# Reshaping a minibinder's interface with glutaredoxin

The binder covers the face of glutaredoxin around its Cys-Pro-Tyr-Cys redox motif. Here a loop runs into a helix and exposes isoleucine, proline, tyrosine and leucine side chains. A neighboring loop offers backbone groups for hydrogen bonding, and charged residues, mostly arginines, line the edges.

Target sequence: MPKIEIYTTRICPYCLRAKALLSDKGVGFKEIDVNAGPDLRQEMMKRANGGYTVPQIFINEEHIGGCDDLYALERAGQLDGKLAV

Starting binder sequence: SNPRYEDLDRILEENEDRYIEAGEELLEENGYSIDNISEDEFMDLLFEEQGLEDDEDIRYFLRRLYRLLKKRKLR

Backbone model:
């Protein structure tokens, strides 16, 4: 099973879209609310090479990007490969 | 046009109660009610606190959410 992490907030329509795609693939993911603890947004920004907006998606420690990037992989037929361990 | 931005209306409409509750909770946590925050202040709060990208589609979504919060409070 792939290790998937999504940085989110409570009011985030693109986070909902990203999670819907992953759920349709039948994979689990860990949500990290950037406001749930100290330093979580800075942790995200370091891992996302300076990206400060949500969502930020990581699959097996690889930075995928945001919702647009996830859906672009799906449209290119490349997301299933990323989800394979 | 980008199809995902057209889906923002659907996302809000299908999740209306959840977003209204989350919006009210966020306002209260920051010392506001919908009656004492302007639309522009609401959007600034959301961009600063939630880390949303500031683009026209997100502004559209937040403007709709603000108006729903206003409407629900007045009832």
């Amino acid at each position: 099973m792939p290790k998937i992490e999504i940085y989110t907030t409570r009011i985030c329509p693109y986070c909902l879209r990203a999670k819907a795609l992953l759920s349709d693939k039948g994979v689990g993911f860990k949500e990290i609310d950037v406001n749930a603890g100290p330093d979580l947004r800075q942790e995200m920004m370091k891992r996302a090479n300076g990206g400060y907006t949500v969502p930020q998606i990581f699959i097996n420690e690889e930075h995928i990007g945001g919702c647009d990037d996830l859906y672009a992989l799906e449209r290119a037929g490349q997301l299933d490969g990323k989800l394979a361990v | 046009s980008n199809p995902r931005y057209e889906d923002l209306d659907r996302i809000l409409e299908e999740n209306e109660d959840r977003y209204i509750e989350a919006g009210e909770e966020l306002l209260e946590e920051n010392g506001y009610s919908i009656d004492n925050i302007s639309e522009d202040e609401f959007m600034d709060l959301l961009f600063e606190e939630q880390g949303l990208e500031d683009d026209e589609d997100i502004r559209y979504f937040l403007r709709r959410l603000y108006r729903l919060l206003k409407k629900r409070k007045l009832r």

The binder has 75 residues. Its three helices meet the target's I11, P13 and Y14, while the loop between helices 2 and 3 lies along the target's C12, T53 and V54. Every structure and binding effect described here comes from computation, not experiment. Each mutant is made from and compared with the best design so far, called the incumbent.

## 1. G51→A

Replacing this binder loop glycine with alanine gives a mutant predicted to bind much more tightly. G51 forms a backbone-to-backbone hydrogen bond with the target's V54, and alanine keeps that bond while resting its methyl group against the valine.

Nearby, the backbone of binder E48 gains a hydrogen bond to target R41. Binder Q50 now bonds to target T9 through its backbone instead of its side chain, and also touches target I11. The methyl probably fills a small gap, and it may steady the loop, since alanine is less flexible than glycine. This mutant becomes the incumbent.

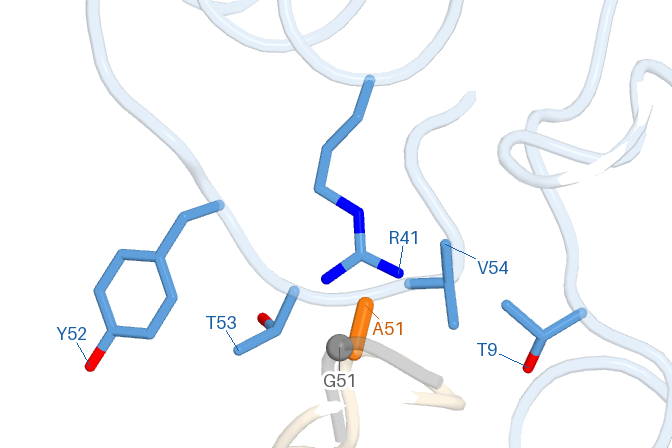
G51→A, with the old residue in gray, the new one in orange, and target T9, R41, Y52, T53 and V54 in blue. These views use one predicted model apiece and draw its polar contacts as dashes; a bond that most other predictions lack is treated as absent in the text.

## 2. I58→K

In helix 3, I58→K is computed to be strongly unfavorable. The isoleucine lies against the rings of the target's P13 and Y14. The mutant cannot be placed reliably on the target, so the lysine's contacts are unknown. A likely difficulty is the cost of burying a charge against this largely nonpolar patch. I58 stays.

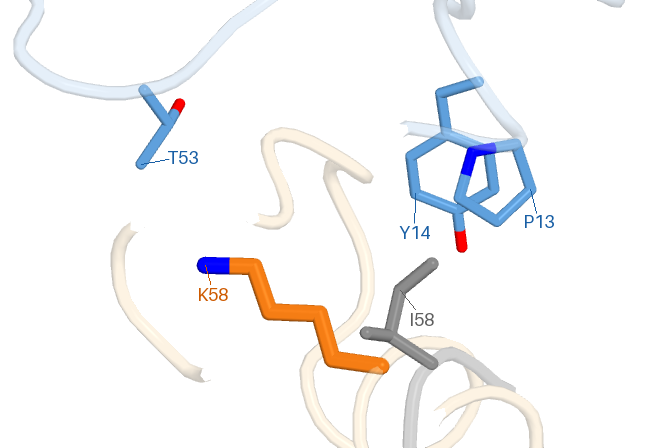
I58→K overlaid on the incumbent's pose, beside target P13, Y14 and T53.

## 3. L46→Y

With L46→Y in helix 2, the design is predicted to bind far more weakly. Both side chains contact the target's I11, but the surroundings shift: binder E29 loses its salt bridge to target R10, and binder A22 comes into contact with that arginine. These changes do not clearly explain so large a loss. The bulkier, hydroxyl-bearing ring may fit poorly in a space suited to leucine, which is retained.

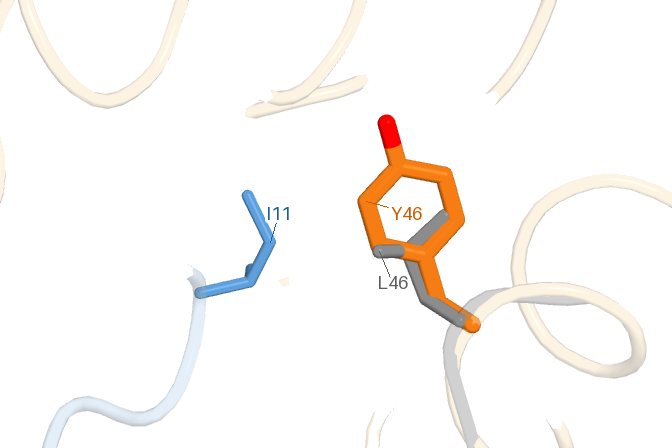
L46→Y next to target I11.

## 4. Q50→H

The Q50→H mutant, altered at the end of helix 2, is expected to be a much weaker binder. Glutamine nestles against target T9 and I11, hydrogen-bonds to the backbone of target R10 and I11, and uses its own backbone to bond with T9.

Histidine gives all this up to touch and hydrogen-bond with target N35, while binder A51 gains contact with target R41. The rigid ring apparently cannot reproduce the reach and geometry of glutamine's amide. The incumbent stands.

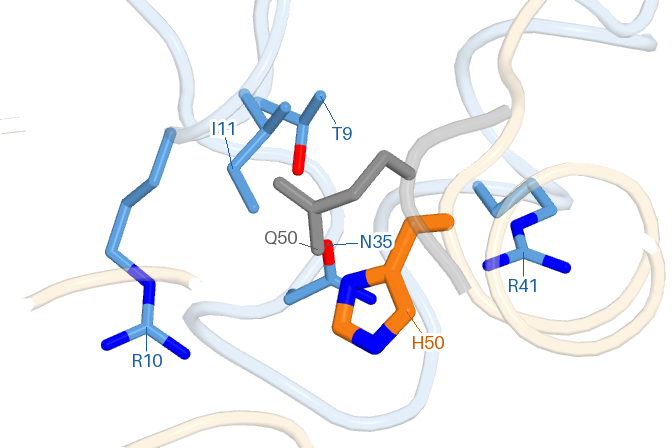
Q50→H among target T9, R10, I11, N35 and R41.

## 5. E25→R

Reversing a charge in helix 1 with E25→R leaves predicted binding about the same. The glutamate forms a salt bridge with the target's R10. Arginine puts a like charge there instead, and the bridge from binder E29 to the same residue disappears too. Salt bridges at an interface's edge often contribute little because water competes for the charges, which may be the case here. The replacement is not carried forward.

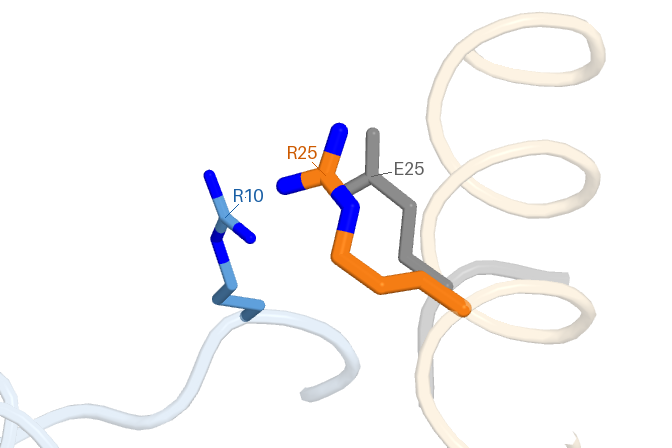
E25→R beside target R10.

## 6. A22→E

A22→E, also in helix 1, is computed to be roughly neutral. Alanine touches target I11, and the longer glutamate reaches target R10 as well. Binder R18 gains a hydrogen bond to the backbone of that arginine, while binder L65 loses contact with target I11. The gains and losses may simply cancel, and the incumbent keeps A22.

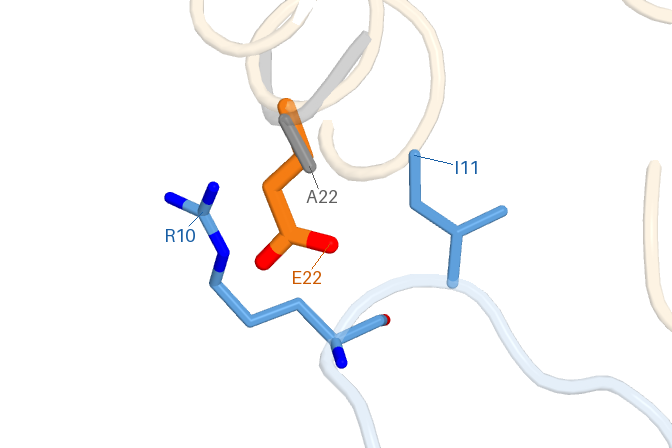
A22→E with target R10 and I11.

## 7. L52→S

The loop mutant L52→S is predicted to bind much more weakly. Leucine sits against the target's C12, whereas serine only grazes target C12, Y14, T53 and V54. The backbone hydrogen bonds from binder E48 to target R41 and from binder Q50 to target T9 are lost, along with binder L46's contact with target I11.

New contacts from binder L8, N15 and L26 do not compensate. The leucine's nonpolar bulk plausibly seats both the loop and the end of helix 2, and it stays in place.

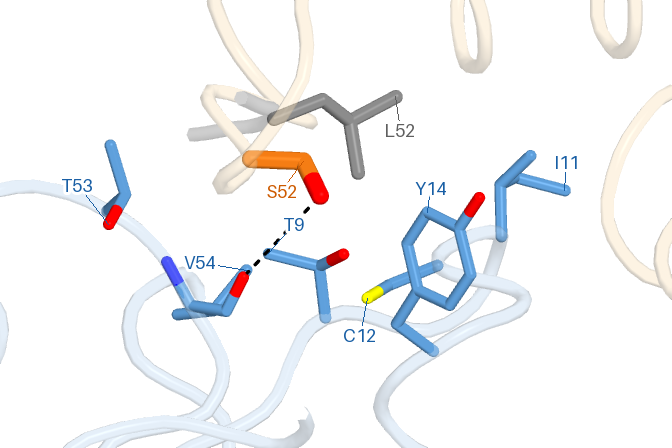
L52→S near target T9, I11, C12, Y14, T53 and V54.

## 8. E29→R

E29→R in helix 1 makes no appreciable difference to computed binding. The salt bridge to target R10 is lost, and the new arginine finds no lasting partner on the target, although binder A22 now touches target R10. Together with mutant 5, this suggests that pairing charges with that arginine adds little. The incumbent is unchanged.

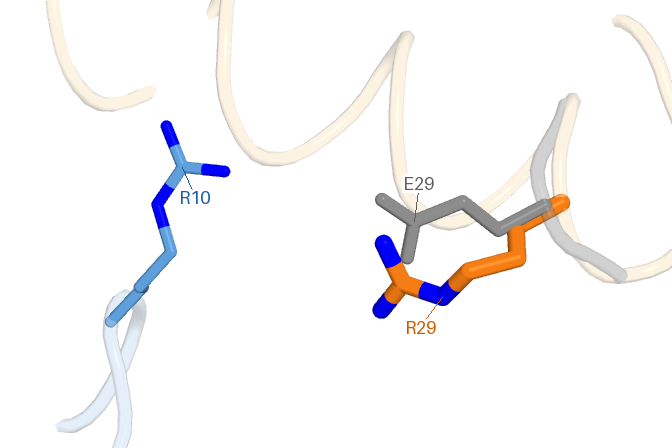
E29→R and target R10.

## 9. L65→D

The helix 3 replacement L65→D is expected to make a weaker binder. Leucine helps cover the target's I11, which the shorter aspartate hardly reaches. The loss probably reflects both reduced packing and a charged group placed near a hydrocarbon surface. L65 is kept.

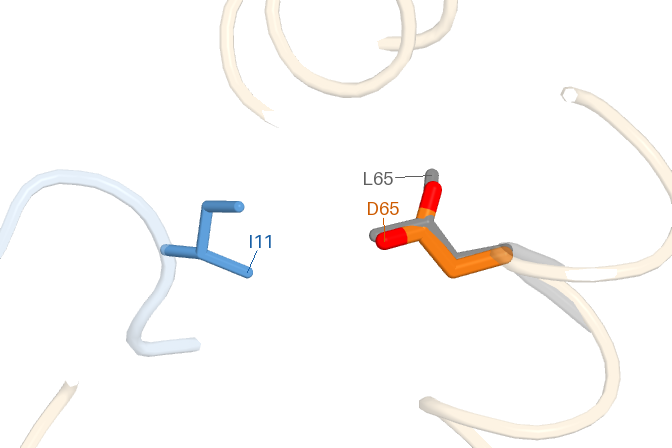
L65→D near target I11.

## 10. D7→L

With D7→L near the start of helix 1, the design is predicted to bind more tightly. Aspartate forms a salt bridge with the target's R17, and leucine packs against that residue instead. Arginine can accept either kind of partner because its charged tip sits on a hydrocarbon stem.

Binder R4 also gains a hydrogen bond to target Y14 and a salt bridge to target D68, and binder L8 meets Y14. Meanwhile, binder D55 lets go of that tyrosine, and binder A22 of target I11. The benefit may come from the leucine's own packing, the rearrangement around it, or both. This mutant, carrying A51 and L7, becomes the incumbent.

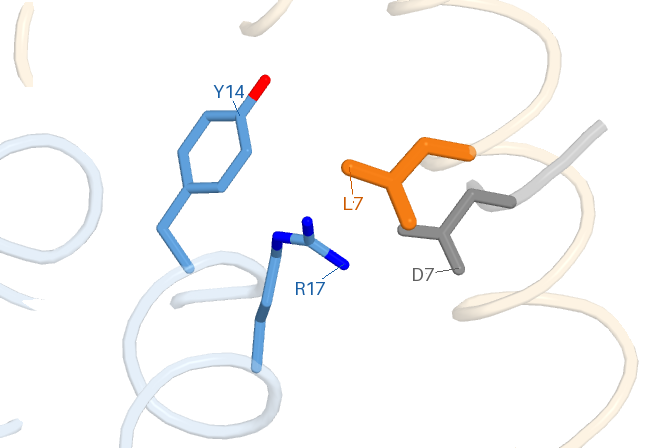
D7→L with target Y14 and R17.

## 11. I58→M

I58→M in helix 3 is predicted to bind about as well as the incumbent. Methionine preserves the packing against target P13 and Y14. Binder Y19 gains a hydrogen bond to the backbone of target I11, while binder R4 and D57 lose theirs to target Y14, and R4 loses its bridge to target D68.

Set beside the lysine mutant, this suggests that position 58 needs nonpolar character more than an exact shape. With no clear gain, isoleucine remains.

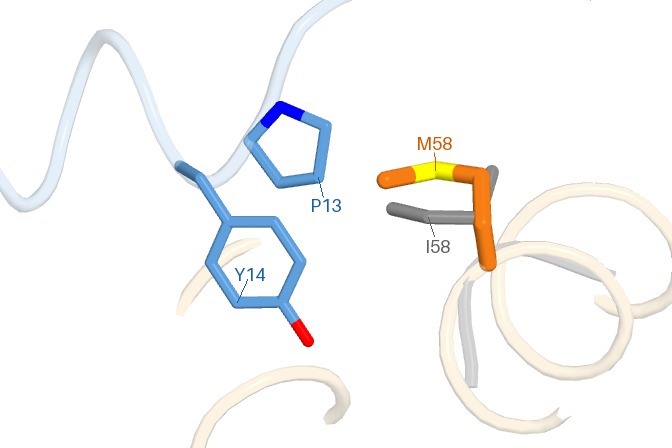
I58→M beside target P13 and Y14.

## 12. R4→K

The helix 1 replacement R4→K is computed to have little effect. Lysine keeps the salt bridge to target D68 but lacks arginine's hydrogen bond to target Y14. That bond therefore seems dispensable, in line with mutant 11. The incumbent retains R4.

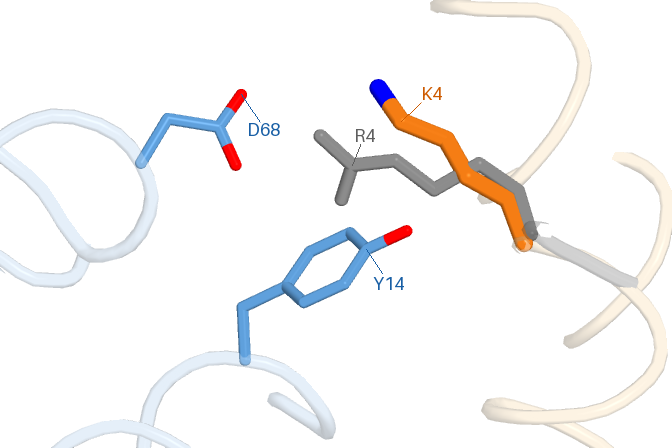
R4→K with target Y14 and D68.

## 13. Y19→F

Removing a hydroxyl from helix 1 with Y19→F gives a binder of similar expected strength. Either ring lies against target I11 and L16, and binder A22 regains contact with target I11 in the mutant. The ring appears to do the useful work here. The replacement is not adopted.

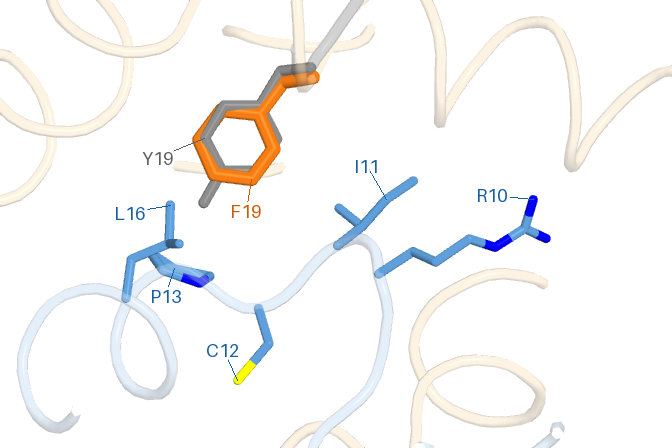
Y19→F alongside target R10, I11, C12, P13 and L16.

## 14. A51→Q

Back in the loop, A51→Q is computed to be highly unfavorable. Glutamine keeps the backbone hydrogen bond and packing with target V54, adds contacts with target T9 and R41, and bonds to the backbone of target Y52. Elsewhere, binder A22 gains contact with target I11 and binder R18 loses it with target L16.

The richer contacts do not explain the loss. Taken together, glycine, alanine and glutamine suggest a recess that welcomes a methyl group but holds a larger polar side chain only at a cost in strain or lost hydration. A51 stays.

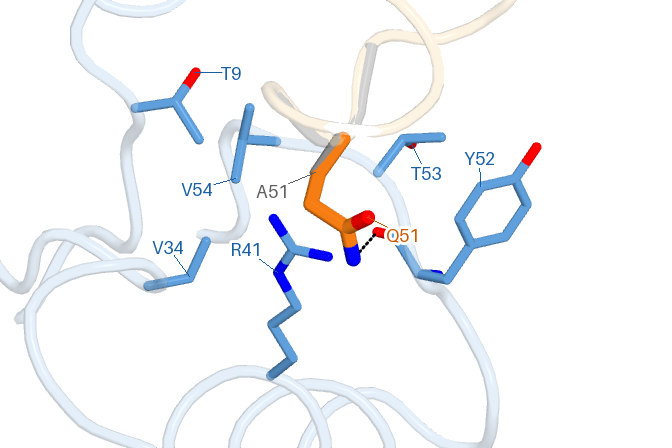
A51→Q among target T9, V34, R41, Y52, T53 and V54.

## 15. L52→S

Made this time in the incumbent carrying L7, L52→S is again expected to give a far weaker binder. Packing against target C12 gives way to glancing contact with target C12, T53 and V54. The backbone hydrogen bonds from binder E48 to target R41 and from binder Q50 to target T9 vanish once more. Q50 also stops packing against T9, though its side chain now bonds to it.

Binder R4 gains packing with target Y14, while binder E53 approaches the like charge of target D68. A similar loss in both backgrounds strengthens the inference that L52 organizes its neighbors, and it is retained.

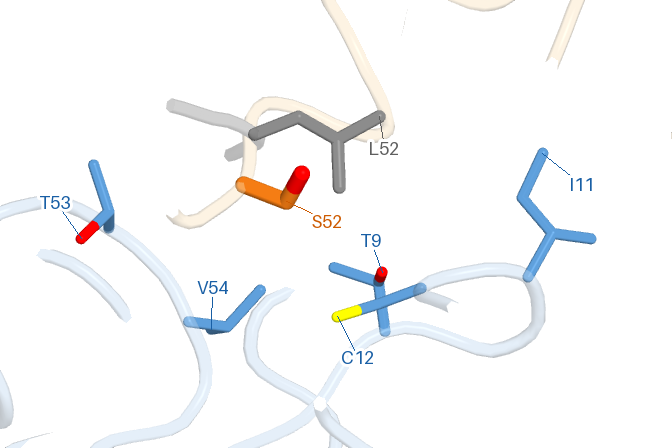
L52→S near target T9, I11, C12, T53 and V54.

## 16. Y60→H

Y60→H in helix 3 leaves predicted binding essentially unchanged. Neither side chain makes persistent contact with the target, which probably explains the indifference. The incumbent keeps Y60.

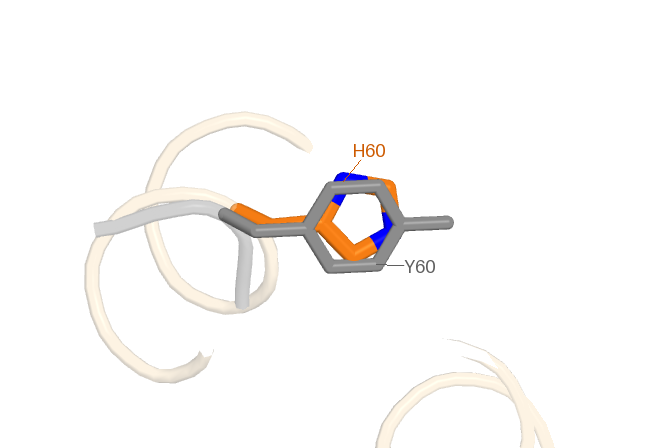
Y60→H, with no target residue close enough to be drawn.

## The final design

The best design is mutant 10, which combines G51→A and D7→L. It is predicted to bind much more tightly than the starting design, and its interface is modelled with confidence.

Final binder sequence: SNPRYELLDRILEENEDRYIEAGEELLEENGYSIDNISEDEFMDLLFEEQALEDDEDIRYFLRRLYRLLKKRKLR

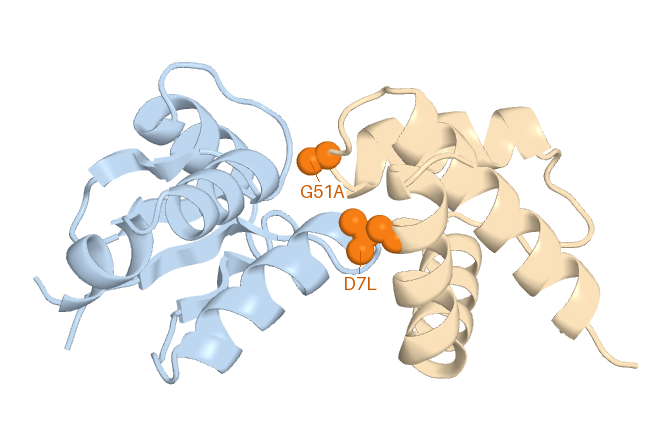
The whole final complex, with the target in pale blue, the binder in pale orange, and the side chains from D7→L and G51→A as orange spheres.

## What this target wants from a binder

The predictions favor a close fit at binder positions 50 to 52: a glutamine that hydrogen-bonds to the backbone of target R10 and I11, a small alanine against target V54, and a leucine over target C12. Histidine at 50, glutamine at 51 and serine at 52 each carry a large computed penalty.

Around this segment, they favor nonpolar side chains: leucines at binder positions 46 and 65 against target I11, isoleucine or methionine at 58 against target P13 and Y14, and leucine rather than aspartate at 7 against target R17. Tyrosine and phenylalanine serve about equally at 19. The modelling argues against a bulky tyrosine at 46 and against charges such as lysine at 58 or aspartate at 65.

Binder positions 4, 22, 25, 29 and 60 tolerate the replacements tried, including charge reversals beside target R10. On this surface, predicted binding appears to depend more on well-sized nonpolar groups and hydrogen bonds to the target's backbone than on peripheral salt bridges.